User: The target is an AcrR family transcriptional regulator from the Rhizobium/Agrobacterium group, and the binder is a nanobody.

Target: MRVKTEKKKNEIISIAGELFLSQGYGSVSMATIAAAVGGSKGTLYGYFSSKEEVFAAFVVSAGQQRWEEFIALEEVPASVEARLMALARRYLRFLLSNEIMSVNRLVIAEAGRFPELGKIFYDNGPKSVIGVIASTLQQSAETGELTIDDPVSEAWRFKSLCEARLVEQCLWGIRSNVTDAEIMENVRPACAIFLKSHRP

Starting design: EVQLVESGGGLVKPGGSLRLSCAASGFTISDAENFWFRQAPGKEREFVSAIEIDGSTRYADSVKGRFTISRDNAKNSLYLQMNSLRAEDTAVYYCVTFYWRGGILFVYWGQGTLVTVSS

Structure prediction before any mutation:
Amino acid sequence: MRVKTEKKKNEIISIAGELFLSQGYGSVSMATIAAAVGGSKGTLYGYFSSKEEVFAAFVVSAGQQRWEEFIALEEVPASVEARLMALARRYLRFLLSNEIMSVNRLVIAEAGRFPELGKIFYDNGPKSVIGVIASTLQQSAETGELTIDDPVSEAWRFKSLCEARLVEQCLWGIRSNVTDAEIMENVRPACAIFLKSHRP
Amino acid sequence: EVQLVESGGGLVKPGGSLRLSCAASGFTISDAENFWFRQAPGKEREFVSAIEIDGSTRYADSVKGRFTISRDNAKNSLYLQMNSLRAEDTAVYYCVTFYWRGGILFVYWGQGTLVTVSS
């Protein structure tokens, strides 16, 4: 029973995710999802109480592999410069993945009409990413390598510097297939600015 | 000071079992999300299993049904019961802890314990 239930739950999430991405959040109802799965509404409501719950599960599922790769740290570089470069590279690889970019684009397009969407998205993805970036900045400050007053606030600034130009161009769809070399070219100046601004 | 110390690794034949332990100090293990990761020779670190604050568990497809993650709050320890071991399970296994403080997600890694599955 438990294994069969989890398989059905994952099927629902996968199908609903395809619907959200192809039709938009607003056009998808619990009835739409039930029809696409090929089951009754009663069966669907046995797994999820609302569309919002399905969407939250989709956000987690869509990003799970990329999140696990993002947090699978190997050795931490000894210099603060190399450490920030490694963090920035890993962050952009995560953010620019097809899975993460697709969800980001959906949320940006629809959050103005559906205010709950942004909070559901943030709580199930970006909040944790910011938390990890803030942790790296805090640890670098504790060693005296950086001067950081508010690690969370500075994590937002760091990520925004790393995203400059490249990520926005990808969100608008005028750029795709970003290479590792292009990521490195984009983040190197961002890290240089951040370091200069946070010297001890 | 947060510290994670793994133990229980060793040499075992295919089909055998091992139980890994991770003793936590400097924090309460039930207040955090806890993970096992592993790294085989020449490969990237990979996710094995997680146990969330609420006790729910997740497993990589390659270990599902064979491995069981658990924790003992009284001993402040995390465990990985590994059954039906295969050669591809040979790796250094790491205990990893994620916990929130002040909007910061702290991540701590243990030093690892080696598991070798060989005839």

How does this design sit on the target?

Model: All structures and binding effects here are computed, and none has been tested experimentally. Numbering is sequential along each chain, with no antibody scheme.

The binder's CDR3 lies against target helices. Its Leu105 nestles among the target's Trp67, Ser128, Gly131 and Val132, while its backbone hydrogen-bonds to Gly131 and Ser135. Binder residues Trp100, Ile104 and Phe106 flank it. Nearby, the binder's Phe35, Phe37 and Phe98 gather around target Ile71, and its Arg58 forms a salt bridge with target Glu68.

User: Which direction does binding move with the binder's isoleucine 104 to leucine and phenylalanine 106 to threonine?

Model: Ile104 rests on the target's Ala134, Ser135, Gln138 and Pro151, and Phe106 also meets Gln138. Predicted binding moves sharply downward. The mutant has no reliable placement, so its contacts are unknown. Altered branching, the lost ring or both may spoil the fit.

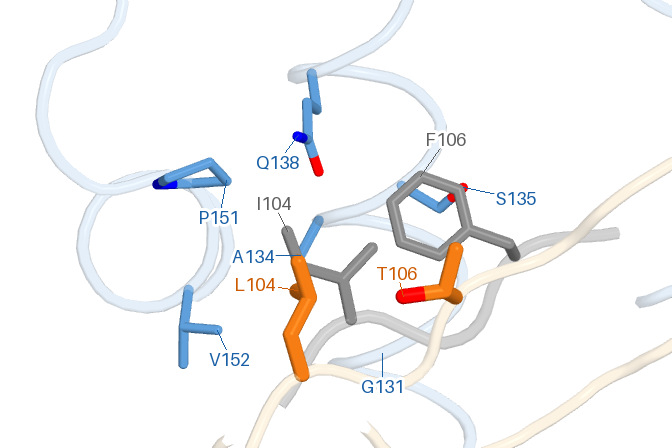
Isoleucine 104 to leucine and phenylalanine 106 to threonine, with old side chains gray, new ones orange, and target residues including Ser135, Gln138 and Pro151 blue. Each close-up shows one of several predicted models, with close polar atoms joined by dashes; the text counts only contacts that most of the models share.

User: If arginine 58 to asparagine and phenylalanine 98 to alanine were the only differences from the start, would binding remain the same?

Model: Arg58, in CDR2, meets target Gln64 and Glu68, while Phe98, in CDR3, leans on target Ile71. No, binding is expected to decrease. No dependable pose emerges, but asparagine cannot form the salt bridge and alanine offers little nonpolar surface, so either could contribute.

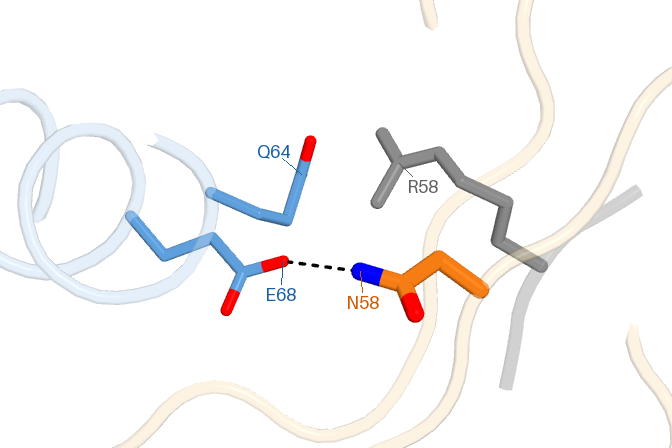
Arginine 58 to asparagine, beside target Gln64 and Glu68.

User: How would you describe the impact of glycine 103 to aspartate?

Model: This CDR3 glycine only grazes target Gly131 and Val152. The predicted impact is positive, and the mutant becomes the running best. Aspartate touches the same residues just as lightly, though binder Phe106 gains contact with target Ser135. Replacing a flexible glycine may steady the loop, but the aspartate's own contacts do not explain the gain.

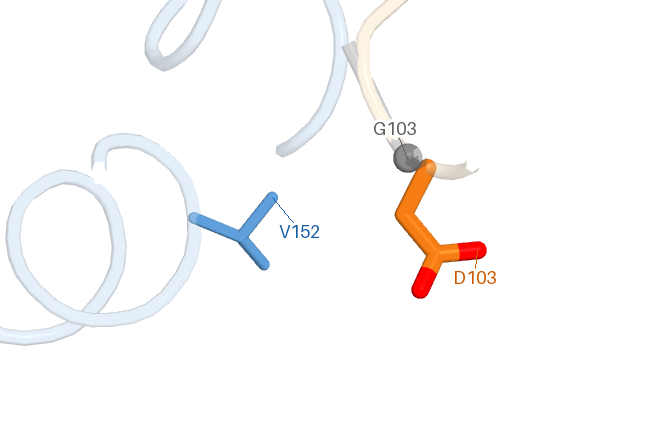
Glycine 103 to aspartate, near target Val152.

User: Could you check whether arginine 101 to histidine with isoleucine 104 to threonine gives the target a stronger partner?

Model: In CDR3, Arg101 brushes target Gln138, and Ile104 covers target Ala134, Ser135 and Pro151. No, the prediction is a weaker partner. Neither new residue keeps a steady contact. Binder Phe98 gains target Val132, but Leu105 loses Trp67, Ser128 and its backbone bond to Gly131, suggesting that the disturbance spreads along the loop.

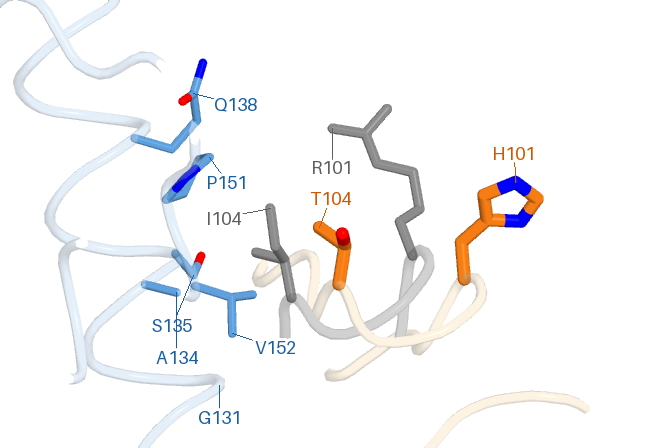
Arginine 101 to histidine and isoleucine 104 to threonine, with target Ala134, Ser135, Gln138 and Pro151.

User: Is the mutant with phenylalanine 35 to asparagine and phenylalanine 106 to leucine tighter or looser than the running best?

Model: Phe35, in CDR1, touches target Ile71, and Phe106 now lies against target Ser135 and Gln139. The mutant is modelled as looser. Asn35 makes no lasting contact and Leu106 only skims Ser135, so the smaller side chains probably leave both patches less covered.

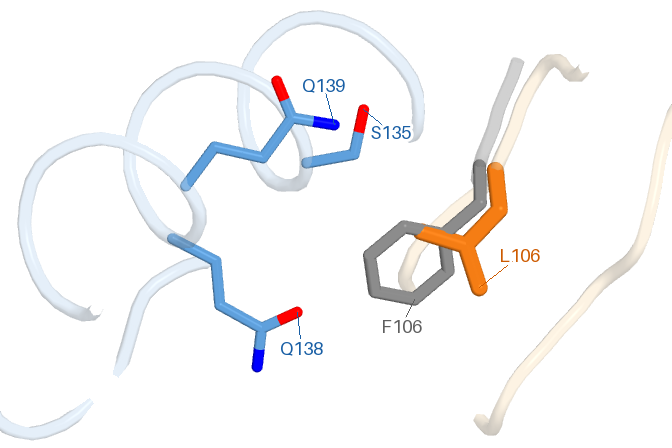
Phenylalanine 106 to leucine, beside target Ser135, Gln138 and Gln139.

User: Which way does binding move with leucine 105 to tyrosine and phenylalanine 106 to isoleucine?

Model: Leu105 occupies the site between target Trp67 and Val132, with Phe106 on target Ser135 and Gln139. Computed binding moves downward. Tyr105 keeps leucine's packing partners and the Gly131 bond but loses the hydrogen bond to Ser135, while Ile106 merely brushes Ser135 and Gln138. The bulkier tyrosine or the missing ring next door may shift the backbone.

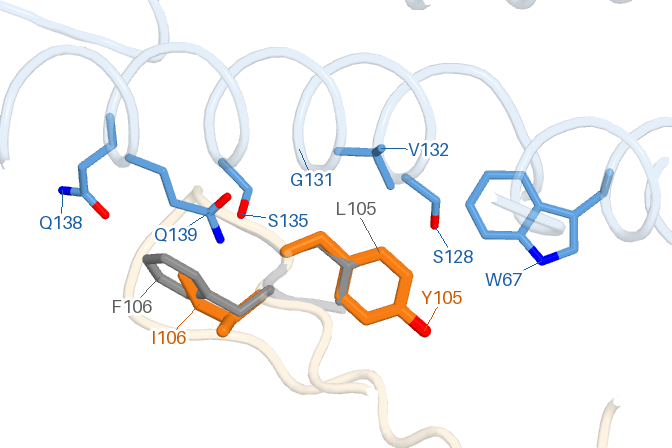
Leucine 105 to tyrosine and phenylalanine 106 to isoleucine, with target Trp67, Gly131, Ser135 and Gln139.

User: If leucine 105 to asparagine were the only difference, would binding remain the same?

Model: Leucine sits against target Trp67, Ser128, Gly131 and Val132. No, predicted binding falls steeply, and the mutant finds no convincing pose. Asparagine is similar in size but polar, so the likely cost is burying an amide against nonpolar tryptophan and valine surfaces.

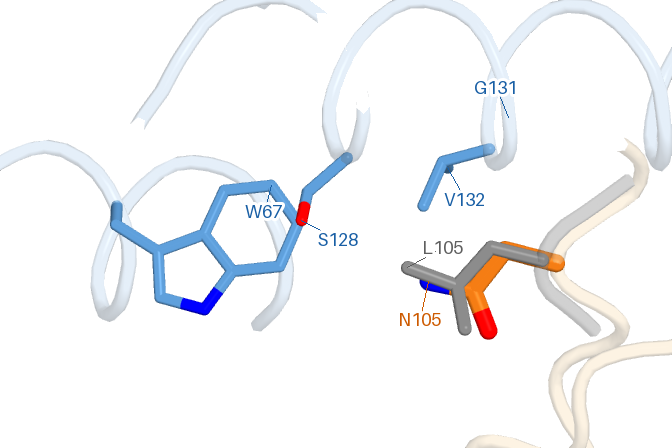
Leucine 105 to asparagine, among target Trp67, Ser128, Gly131 and Val132.

User: What is the impact of arginine 58 to glutamate with phenylalanine 98 to leucine?

Model: Arg58 touches target Gln64 and pairs with Glu68, while Phe98 now contacts target Trp67 and Ile71. The expected impact on binding is positive, and both changes join the running best. Glu58 keeps Gln64 but loses the salt bridge, Leu98 keeps both partners, and binder Val107 gains target Val132. Leucine may let the loop settle closer, though neither change is assessed alone.

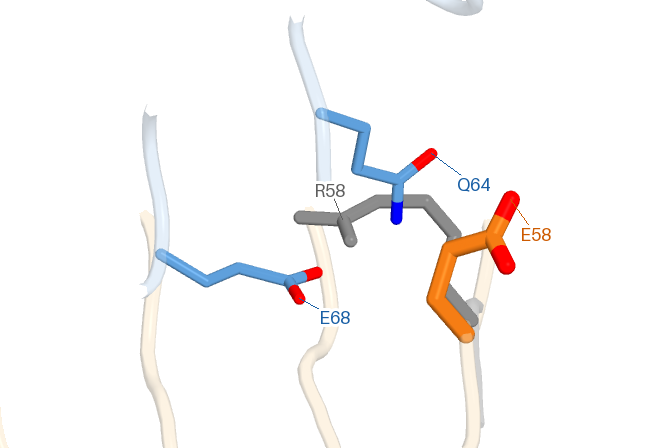
Arginine 58 to glutamate, beside target Gln64 and Glu68.

User: Does glutamate 58 to tyrosine with leucine 98 to glutamate give the target a stronger partner?

Model: Glu58 rests on target Gln64, and Leu98 on target Trp67 and Ile71. No, a weaker one is predicted. Tyr58 has no stable contact, while Glu98 hydrogen-bonds to Trp67. The binder's Asp103 gains target Val152, and its Val107 and Trp109 reach Ile71, but Phe35 and Phe37 leave Ile71, and Phe37 also leaves Ala72. A charge in this nonpolar patch may rearrange it unfavorably.

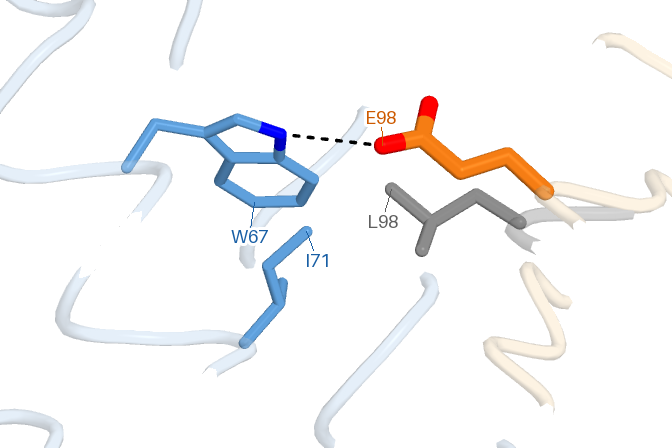
Leucine 98 to glutamate, beside target Trp67 and Ile71.

User: Is binding tighter or looser with leucine 98 to threonine and aspartate 103 to glycine?

Model: Leu98 contacts target Trp67 and Ile71, and Asp103 lightly touches target Lys127, Gly131 and Val152. Modelled binding is much looser, with no trustworthy pose. Glycine undoes an earlier gain, and threonine probably covers the nonpolar patch less well.

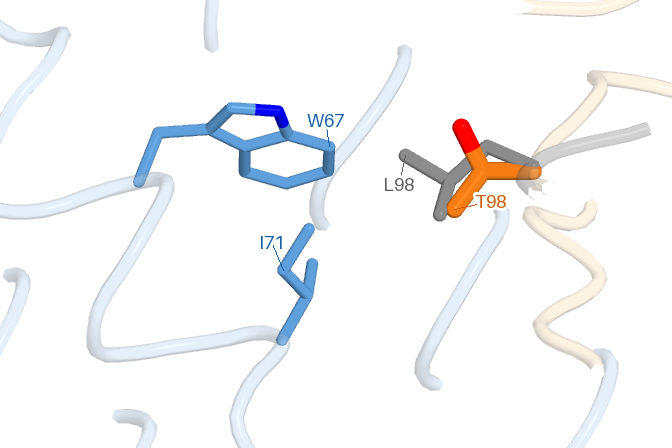
Leucine 98 to threonine, laid onto the earlier design's pose near target Trp67 and Ile71.

User: Which direction does binding take with leucine 98 to serine and leucine 105 to valine?

Model: Both leucines touch target Trp67, with Leu98 also on Ile71 and Leu105 on the helix around Gly131. Predicted binding goes far downward, and the binder's position becomes uncertain. Shortening both side chains plausibly hollows out the interface around Trp67.

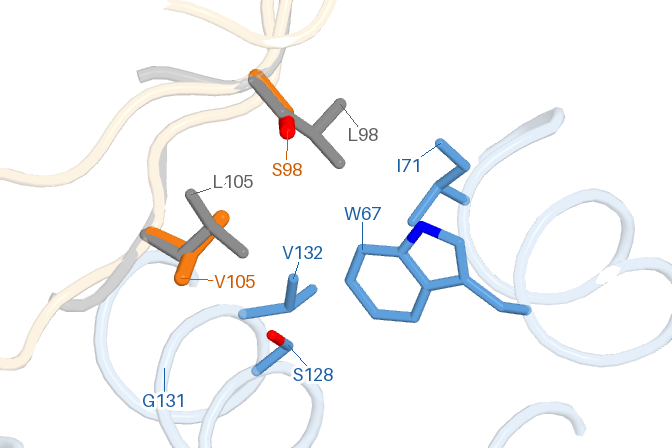
Leucine 98 to serine and leucine 105 to valine, with target Trp67, Ile71 and Val132.

User: Would binding stay the same with isoleucine 104 to tryptophan and leucine 105 to threonine?

Model: Ile104 covers target Ala134, Ser135 and Pro151, next to Leu105 in the site by target Trp67. No, a large decrease is expected. No clear pose shows why, but tryptophan may crowd its site, and threonine may be too short and polar.

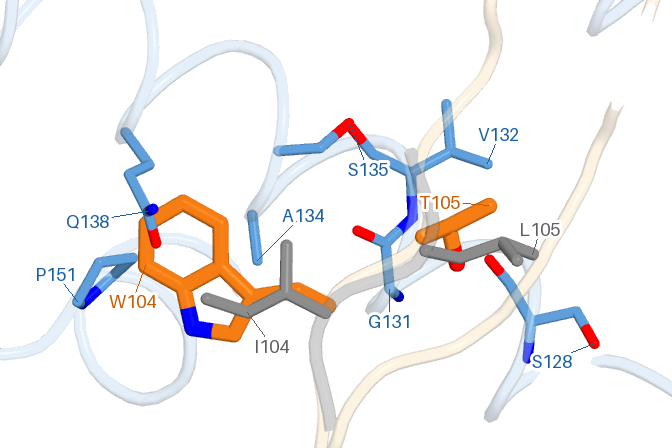
Isoleucine 104 to tryptophan and leucine 105 to threonine, laid onto the earlier pose near target Val132, Ala134 and Pro151.

User: How would you describe the impact of phenylalanine 106 to tyrosine?

Model: The ring lies against target Ser135 and Gln139. The predicted impact is negligible, so the running best keeps phenylalanine. Tyrosine holds on to Ser135 but not Gln139, suggesting that the ring suffices and the hydroxyl adds little.

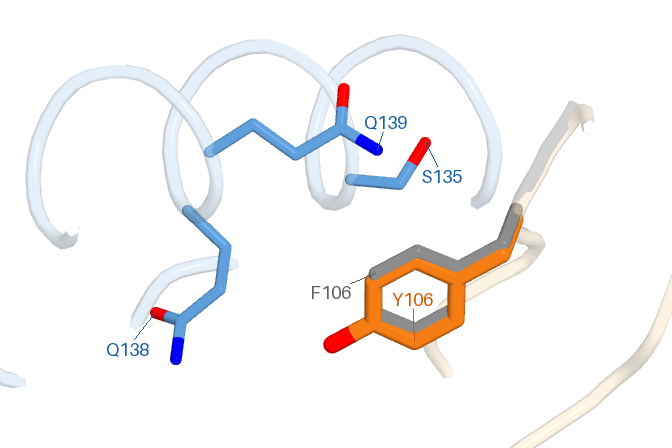
Phenylalanine 106 to tyrosine, beside target Ser135, Gln138 and Gln139.

User: Could you check whether isoleucine 104 to threonine with leucine 105 to arginine makes a stronger partner?

Model: Ile104 meets the target around Ala134 and Pro151, and Leu105 around Trp67 and Val132. No, the computed partner is far weaker and cannot be placed reliably. Arginine would bring a long, charged side chain into a largely nonpolar site, while threonine likely weakens the neighboring packing.

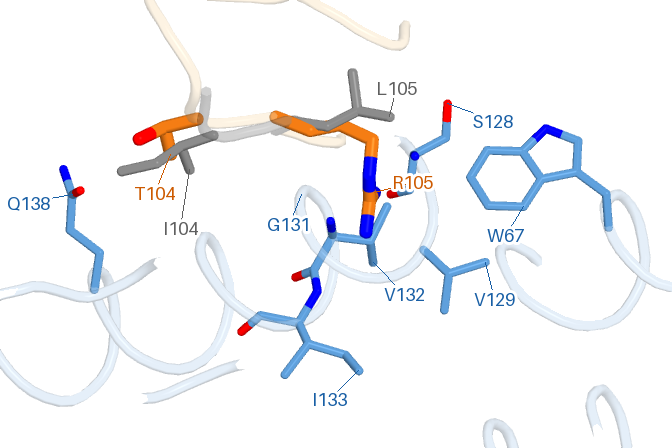
Isoleucine 104 to threonine and leucine 105 to arginine, laid onto the earlier pose near target Trp67, Gly131 and Val132.

User: Is the mutant with glutamate 58 to histidine and aspartate 103 to leucine tighter or looser?

Model: Glu58 touches target Gln64, while Asp103 skims target Lys127, Gly131 and Val152. It is predicted to be much looser, with no settled pose. These modest contacts do not explain so large a drop.

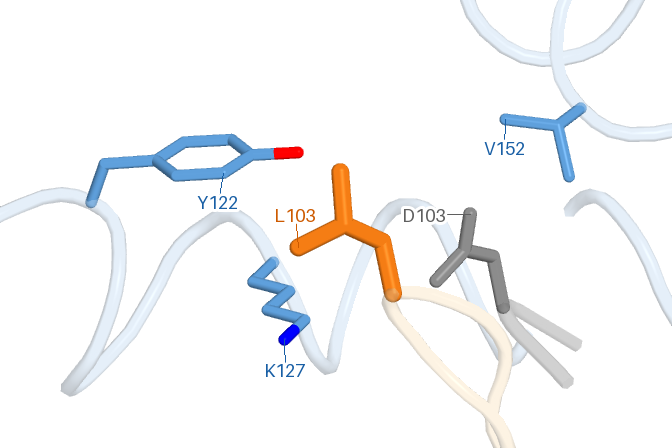
Aspartate 103 to leucine, laid onto the earlier pose near target Tyr122, Lys127 and Val152.

User: Which direction does binding move with glutamate 52 to asparagine and glutamate 58 to arginine?

Model: Both sit in CDR2, where Glu52 has no steady target contact and Glu58 touches target Gln64. Predicted binding moves upward, and both changes are carried forward. Asn52 still makes no steady contact, while Arg58 keeps Gln64 and restores the salt bridge to target Glu68, which binder Phe37 stops touching. Better charge matching is a plausible reason, and either change could contribute.

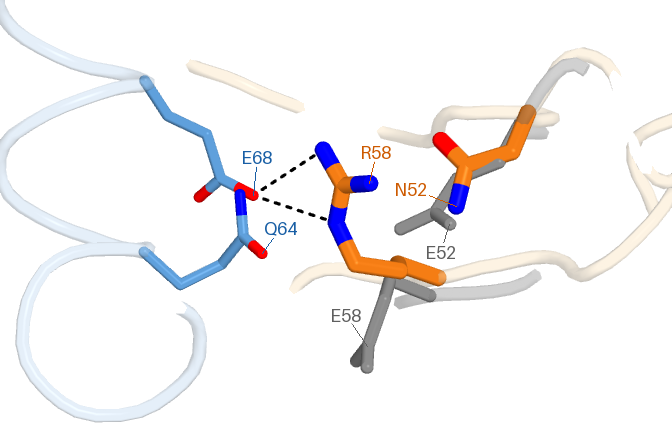
Glutamate 52 to asparagine and glutamate 58 to arginine, with target Gln64 and Glu68.

User: Which design is best overall?

Model: That mutant is, with this sequence: EVQLVESGGGLVKPGGSLRLSCAASGFTISDAENFWFRQAPGKEREFVSAINIDGSTRYADSVKGRFTISRDNAKNSLYLQMNSLRAEDTAVYYCVTLYWRGDILFVYWGQGTLVTVSS

It differs from the start by glutamate 52 to asparagine, phenylalanine 98 to leucine and glycine 103 to aspartate. Its predicted binding is far better, and its interface is modelled with confidence.

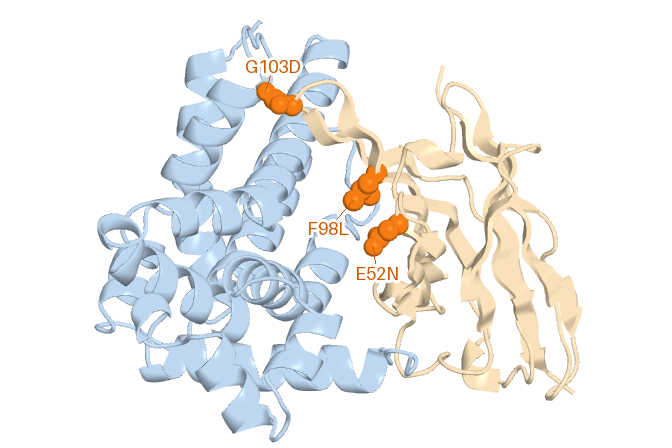
The whole final complex, with the target pale blue, the binder pale orange and side chains that differ from the start as orange spheres.

User: What does this target want from a binder?

Model: The predictions favor nonpolar cover for target Trp67, Ile71 and Val132. The clearest case is binder Leu105, with its backbone bonded to target Gly131 and Ser135. Around it, they favor the binder's Leu98, Ile104, Phe35 and an aromatic ring at 106, though that evidence comes mostly from paired changes. Binder Phe37, Trp100 and Val107 add packing but are never varied.

At the edges, they favor aspartate over glycine at binder position 103, and Arg58 facing target Glu68, accompanied by Asn52. That salt bridge appears dispensable, since one mutant improves while losing it. They disfavor small or polar side chains at binder positions 98, 104 and 105, and the mutants carrying bulky rings at 104 or 105 also fare worse.